A lone tryptophan sits on a strand of the target, an HTH domain-containing protein from a Chloroflexota bacterium. Beside it lies a helical surface that mixes hydrophobic and charged side chains, and together they form the site for a 114-residue nanobody. Every structure and every effect on binding described here comes from a computer model's judgement of the interface, and none is measured.

Target sequence: MARDTIRAVRLVYLYDLLKQEPQSIRDLALQCGVSNDTITRDLVDLQLAPMCLRLRALDGRWTVAEERDG

Starting nanobody: QVQLVETGGGLVQPGGSLRLSCTASGFNSTGYWRTWYRQAPGKQRELVAVISSDSSYTNYTDSVRGRFTISRDNTKNMVYLQMNSLKPEDTAVYYCNVFDSDSWGQGTQVTVSS

Structure prediction before any mutation:
């Protein structure tokens, strides 16, 4: 299976997890079965093109920011 | 108490260059991913650039790609943003941070105007 396909599935899963509740990088990494650095790169890339998600961190937990706050 | 201090901002003409610097005190930031964000008046703070702890990964928002370069010097606990070909749209307060942090410094003002 191509790396881009595996990552695309993980990015969708991450977005779903972040919409449900704020989560730490460590918890996201455990749930996705990848390293903390992999999750960190994913969170960066989700905020940039093409996804351009509005993410925020508070007390070490990440979540999707309210769209109207933009 | 962790403190982040941004320096290097100023007034510059379109097409000009600035180099921003970030000092961190109160902790060793060498194991952390480092970021630059910016906030223009009336807008949300946006991610501009990121660099991994070992500098093997960098990324940028599309509007600055090819013009801005993030770098770090772990021996000095410093992070930099080299900004070239500056445009009026780059006018903002620029903030550095450690990835995963919600603590912000005062930032440094960059103004690009003729």
């Amino acid at each position: 299976m191509a790396r881009d396909t595996i990552r695309a599935v993980r990015l969708v899963y991450l977005y779903d997890l972040l919409k449900q509740e704020p989560q730490s990088i460590r918890d996201l990494a455990l749930q996705c079965g990848v390293s903390n650095d992999t999750i960190t790169r994913d969170l960066v890339d989700l905020q940039l093109a093409p996804m351009c998600l509005r993410l925020r961190a508070l007390d070490g937990r990440w979540t999707v920011a309210e769209e109207r706050d933009g | 108490q962790v403190q982040l201090v941004e320096t290097g901002g100023g007034l510059v003409q379109p097409g000009g260059s600035l180099r921003l610097s970030c000092t961190a005190s109160g902790f060793n930031s060498t194991g952390y991913w480092r970021t630059w964000y910016r906030q223009a008046p009336g807008k949300q703070r946006e991610l501009v650039a990121v660099i991994s702890s070992d500098s093997s990964y960098t990324n940028y928002t599309d509007s600055v790609r090819g013009r801005f370069t993030i770098s770090r010097d772990n021996t000095k606990n410093m992070v930099y943003l080299q900004m070239n070909s500056l445009k009026p749209e780059d006018t903002a307060v620029y903030y550095c941070n450690v990835f995963d942090s919600d603590s912000w410094g005062q930032g440094t003002q960059v103004t690009v105007s003729s």

Residues are numbered sequentially along each chain, without an antibody numbering scheme. All mutations are in the nanobody, and each step is made on, and compared with, the best design so far.

Step 1. Is the p.Trp33Ile/p.Asp100Ser variant predicted to be an improvement on the starting design?

Result: No, it is a large predicted step backward. Trp33 in CDR1 lies against the target's Asp37, Thr40, Arg41 and Val44 and hydrogen-bonds to Asp37. Asp100 in CDR3 touches target Ile25 and hydrogen-bonds to target Trp62. Isoleucine has neither the broad ring nor the NH donor of tryptophan, and serine is shorter than aspartate and uncharged. The variant cannot be placed reliably on the target, and either loss could be responsible.

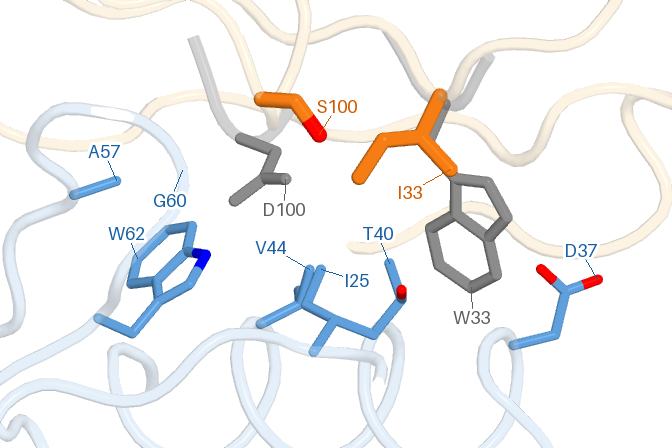
The p.Trp33Ile/p.Asp100Ser variant is laid onto the earlier design's pose near target Ile25, Asp37, Thr40 and Trp62, with old side chains gray, new ones orange and target residues blue. Dashes in these pictures mark polar contacts in a single prediction; only those that persist from model to model count as bonds in the text.

Step 2. In which direction is p.Phe99Tyr/p.Asp100Gln expected to shift affinity?

Result: Downward; predicted affinity drops. Phe99 in CDR3 rests on a largely hydrophobic patch formed by the target's Ile25, Thr40, Leu43, Val44 and Trp62. Tyrosine would bring a hydroxyl to that patch, while glutamine removes the charge at position 100. Both are plausible costs, but the variant's position is too uncertain to show new contacts.

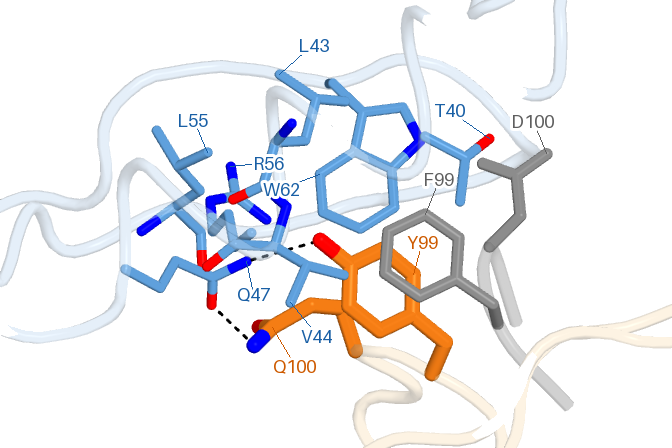
The p.Phe99Tyr/p.Asp100Gln mutations are shown with target Thr40, Leu43, Val44 and Trp62.

Step 3. Is p.Asp102Trp likely to strengthen binding?

Result: No, it is predicted to be about neutral. Asp102 in CDR3 touches target Leu58 and hydrogen-bonds to the backbone of target Asp59, but also sits near that residue's negative charge. Tryptophan gives up these interactions and leans on target Ala57. Relief from repulsion and the new contact may roughly offset what is lost. The starting design stays in place.

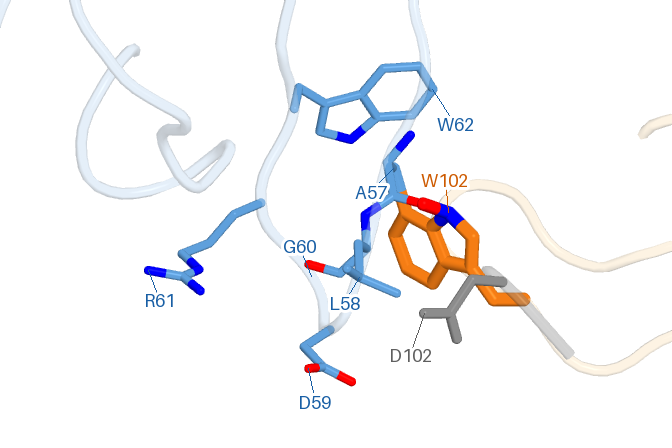
The p.Asp102Trp mutation is shown with target Ala57, Leu58, Asp59 and Trp62.

Step 4. Does p.Tyr57Ile/p.Asp102Asn improve or worsen modelled binding?

Result: It worsens it in the model. Tyr57 in CDR2 lies against target Arg41 and hydrogen-bonds to target Asp45, a bond isoleucine cannot make. Asn102 keeps the shape of aspartate without the charge. No dependable arrangement of the complex emerges. Since position 102 tolerates a much larger change in step 3, suspicion leans toward Ile57.

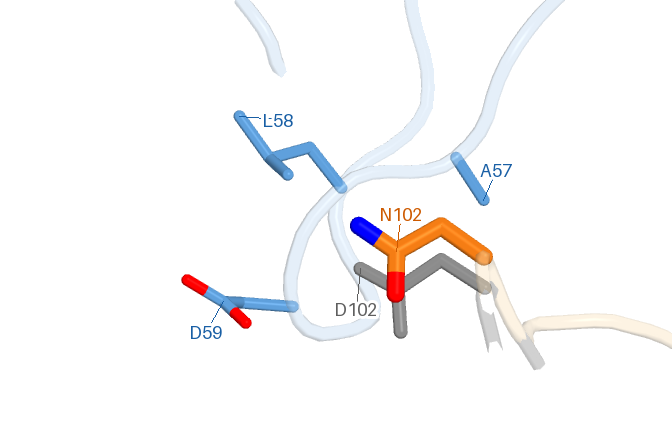
The p.Asp102Asn mutation is shown with target Ala57, Leu58 and Asp59.

Step 5. Is the p.Tyr57Asn variant predicted to improve on the best design so far?

Result: No, it is a predicted step backward, and the model is unsure how it docks. This mutation comes alone, so the cost belongs to position 57. Asparagine can form hydrogen bonds, but it probably lacks the reach to target Asp45 and the flat surface that tyrosine offers target Arg41.

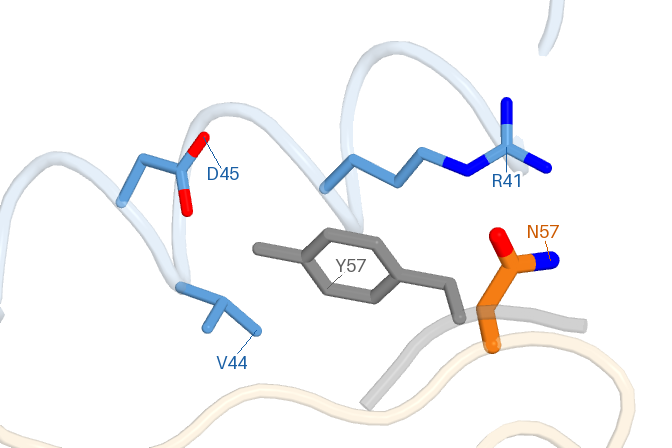
The p.Tyr57Asn mutation is shown with target Arg41, Val44 and Asp45.

Step 6. Which way is p.Trp33Leu/p.Asp102Glu predicted to move affinity?

Result: Downward; affinity likely drops a long way. The model finds no trustworthy binding position. Glu102 retains the negative charge and adds a little length, whereas Leu33 removes the ring and the donor for target Asp37. Position 33 is the likelier cause, which would suggest that hydrophobicity alone is not enough there.

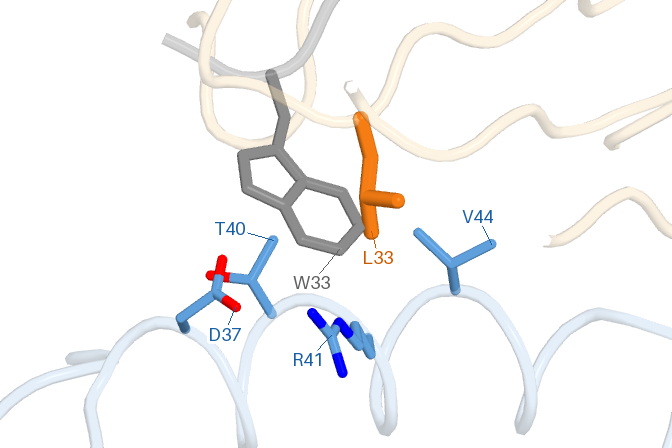
The p.Trp33Leu mutation is shown with target Asp37, Thr40, Arg41 and Val44.

Step 7. Is p.Tyr57Arg/p.Phe99Tyr likely to strengthen binding?

Result: No, it is predicted to weaken it greatly. Arg57 could in principle pair with target Asp45, but it also brings positive charge toward target Arg41. Tyr99 again puts a hydroxyl where phenylalanine meets the hydrophobic patch. With the docking unresolved, the two effects cannot be separated.

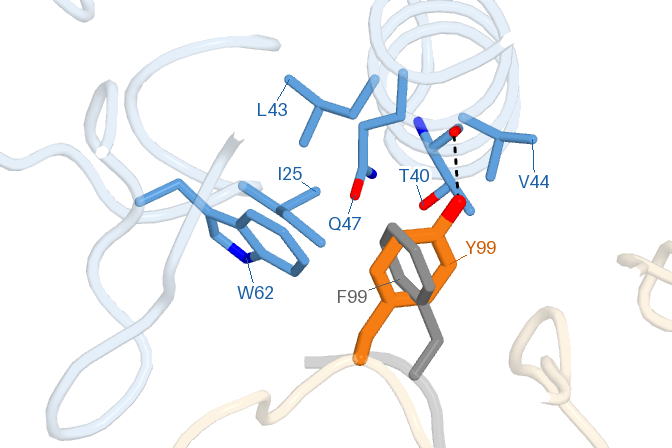
The p.Phe99Tyr mutation is shown with target Ile25, Thr40, Leu43, Val44 and Trp62.

Step 8. Does p.Trp33Ile/p.Asp100Asn improve or worsen predicted binding?

Result: It worsens it sharply in the prediction, again with no reliable placement. Asparagine is a closer match to aspartate than the serine of step 1 and could still accept a hydrogen bond from target Trp62, yet the outcome is similar. That points to the loss of Trp33, although both variants also lose the charge at position 100.

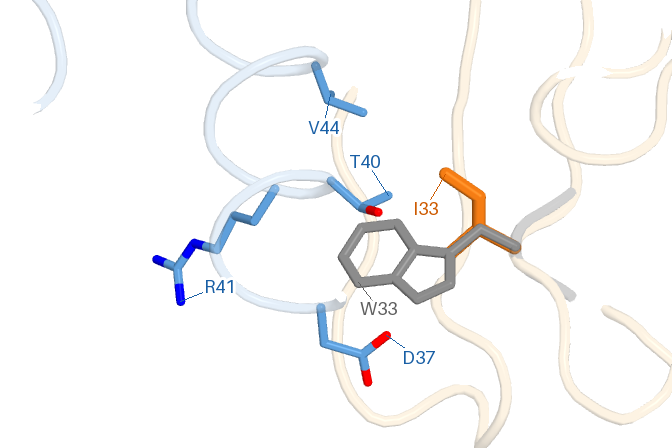
The p.Trp33Ile mutation is shown with target Asp37, Thr40, Arg41 and Val44, the variant laid onto the earlier design's pose.

Step 9. Is the p.Phe99Val variant predicted to be an improvement on the best design so far?

Result: Yes, it is a predicted improvement, and Val99 is carried forward. Valine still touches the target's Thr40 and Trp62 but lets go of Ile25, Leu43 and Val44. Meanwhile the nanobody's framework Leu47, already against target Gln47 and Leu48, gains contact with target Val44. A smaller side chain may let the surfaces settle together better, so touching more residues is not always an advantage.

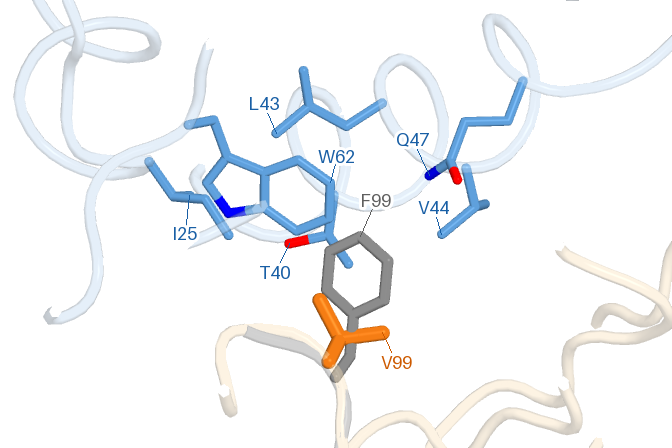
The p.Phe99Val mutation is shown with target Ile25, Thr40, Leu43, Val44 and Trp62.

Step 10. In which direction is p.Tyr57Ala/p.Val99Ile expected to shift affinity?

Result: Downward; affinity likely falls. Ile99 meets target Thr40 and Trp62 just as valine does. Ala57, however, only grazes target Arg41 and has no group to bond with target Asp45. The visible losses are at position 57, in keeping with step 5, though a cost from the larger isoleucine is not excluded.

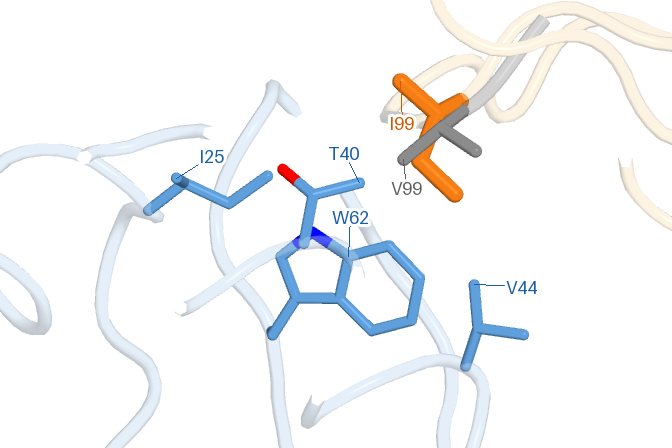
The p.Val99Ile mutation is shown with target Ile25, Thr40, Val44 and Trp62.

Step 11. Is p.Asp100Glu/p.Asp102Trp likely to strengthen binding?

Result: Yes, that is the prediction, and both mutations are kept. Trp102 trades the aspartate's contacts with target Leu58 and Asp59, repulsion included, for a broad footing on the target's strand residues Leu55, Arg56, Ala57 and Trp62. Val99 also reaches target Val44. Glu100 keeps touching target Ile25, but loses the hydrogen bond to Trp62 and approaches the like charge of target Asp37.

The spread of the tryptophan ring is an attractive explanation, but the same mutation looks neutral in step 3. Any benefit from it may depend on Val99, Glu100 or both.

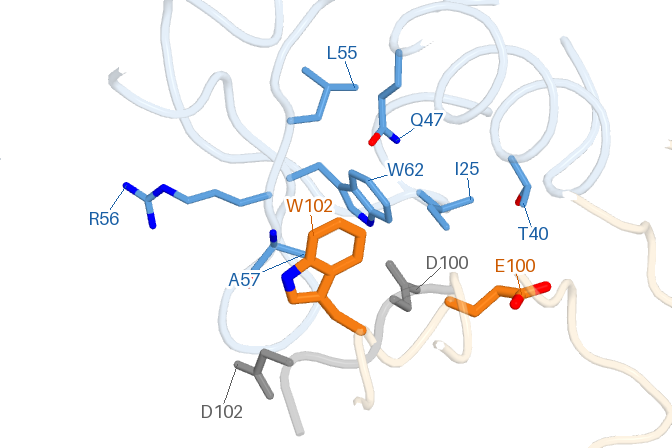
The p.Asp100Glu/p.Asp102Trp mutations are shown with target Ile25, Leu55, Arg56, Ala57 and Trp62.

Step 12. Does p.Asn59Tyr/p.Glu100Ala improve or worsen computed binding?

Result: It worsens it severely in the model. Asn59 in CDR2 hydrogen-bonds to target Asp45 and touches target Leu48, and a tyrosine may be too bulky to do the same. Ala100 strips away the charge and most of the side chain that meets target Ile25. The complex has no settled geometry, so neither mutation can be singled out.

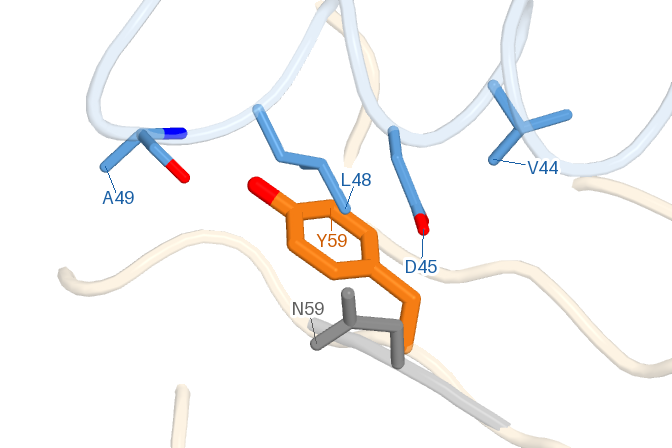
The p.Asn59Tyr mutation is shown with target Val44, Asp45, Leu48 and Ala49, the variant laid onto the earlier design's pose.

Step 13. Is the p.Trp33Glu/p.Tyr57Glu variant predicted to improve on the best design so far?

Result: No, it is a large predicted step backward, with no credible docked structure. Both aromatic residues flank target Arg41, so glutamates might seem suitable partners. But Trp33 also hydrogen-bonds to target Asp37, and Tyr57 to target Asp45. Replacing them removes both rings and probably turns those bonds into repulsions.

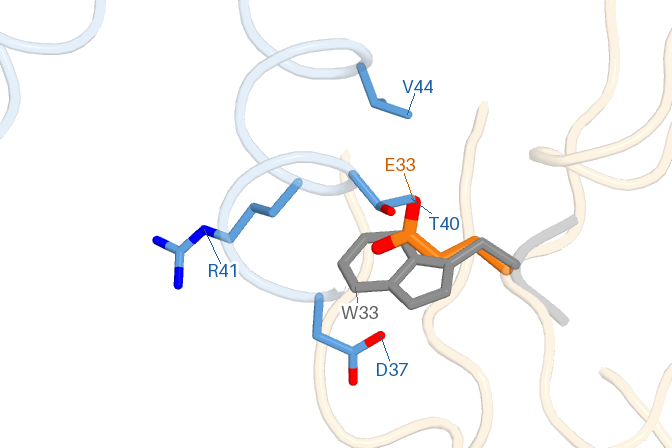
The p.Trp33Glu mutation is shown with target Asp37, Thr40, Arg41 and Val44, the variant laid onto the earlier design's pose.

Step 14. Which way is p.Val50Tyr/p.Glu100Leu predicted to move affinity?

Result: Downward; affinity likely drops steeply. Val50 in CDR2 touches only target Val44, whereas Tyr50 also reaches target Leu48 and Asp45 and hydrogen-bonds to the latter. Leu100 keeps target Ile25 and adds target Trp62, and Trp33 regains a contact with target Val44 that has lapsed along the way. Against this, Tyr57 loses its bond to Asp45, and Trp102 loses hold of target Ala57 and Trp62. Leucine may be displacing Trp102, but the contacts alone do not explain so large a fall.

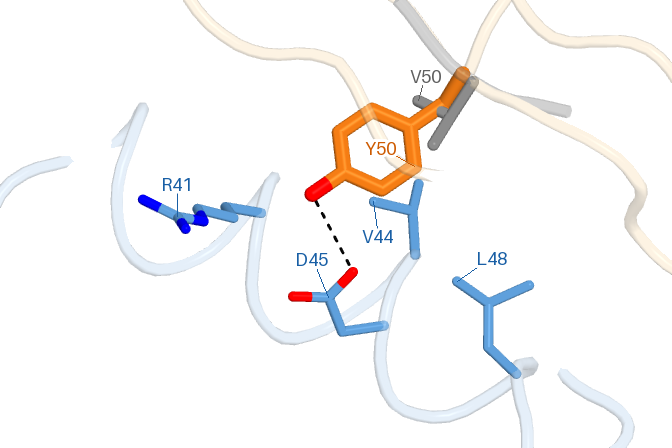
The p.Val50Tyr mutation is shown with target Arg41, Val44, Asp45 and Leu48.

Step 15. Is p.Thr30Ser/p.Val50Tyr likely to strengthen binding?

Result: Yes, it is predicted to, and both mutations are carried forward. Position 30 in CDR1 has no lasting contact with the target as either threonine or serine. Tyr50 again extends from target Val44 to Asp45 and Leu48 and takes over the Asp45 hydrogen bond from Tyr57, while Trp33 again reaches Val44. This time Trp102 keeps its contacts.

A ring with a hydroxyl suits this mix of hydrophobic and acidic neighbours, so Tyr50 is the likelier contributor, though an indirect effect of Ser30 remains possible. The comparison also suggests that replacing Glu100 with leucine is the liability in step 14.

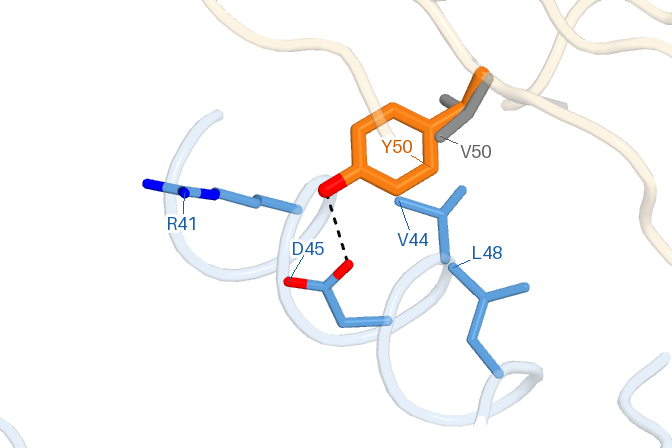
The p.Val50Tyr mutation is shown with target Arg41, Val44, Asp45 and Leu48.

Step 16. Does p.Tyr57Ile/p.Glu100Ser improve or worsen predicted binding?

Result: It worsens it greatly in the prediction. Tyr57 now serves only to cover target Arg41, and isoleucine keeps that contact, though without a flat ring. Ser100 scarcely reaches target Ile25. Removing the charge near target Asp37 brings no net benefit, and the damage may come from the shorter residue 100, the lost ring, or both.

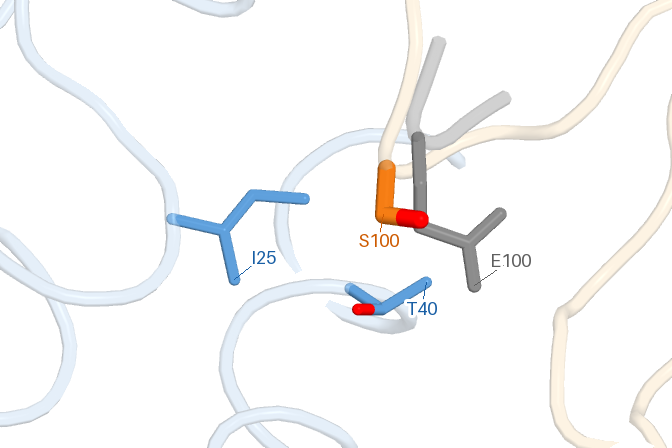
The p.Glu100Ser mutation is shown with target Ile25 and Thr40.

The best design overall is the one from step 15, p.Thr30Ser/p.Val50Tyr/p.Phe99Val/p.Asp100Glu/p.Asp102Trp. It is predicted to bind far better than the starting nanobody, and its interface is modelled with confidence. The framework takes part too, with the nanobody's Tyr37 hydrogen-bonding to target Gln47 and its Gln44 to target Arg54.

Final nanobody: QVQLVETGGGLVQPGGSLRLSCTASGFNSSGYWRTWYRQAPGKQRELVAYISSDSSYTNYTDSVRGRFTISRDNTKNMVYLQMNSLKPEDTAVYYCNVVESWSWGQGTQVTVSS

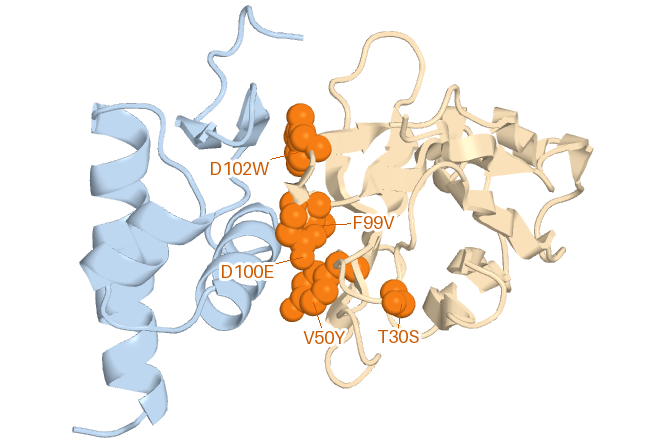
The whole final complex is shown with the target pale blue, the nanobody pale orange and the side chains that differ from the start as orange spheres.

The predictions favor a binder that covers the target's helix from Asp37 to Gln47 with aromatic rings and hydrogen-bond donors. On the nanobody, that means Trp33 over target Asp37 and Arg41, Tyr57 against Arg41, and Tyr50 and Asn59 bonding to target Asp45, with framework Leu47 on target Val44 and Leu48. Toward target Trp62, they favor a compact hydrophobic residue at position 99 and, alongside Val99 and Glu100, a tryptophan at 102 lying across the strand residues.

They also favor an acidic residue at position 100 next to target Ile25. Every variant with an uncharged residue there fares worse, although each carries another mutation and the contacts do not explain the preference. The changes to avoid, on these predictions, are aliphatic or acidic replacements for Trp33, loss of the Tyr57 ring and, less certainly, tyrosine at position 59 or 99.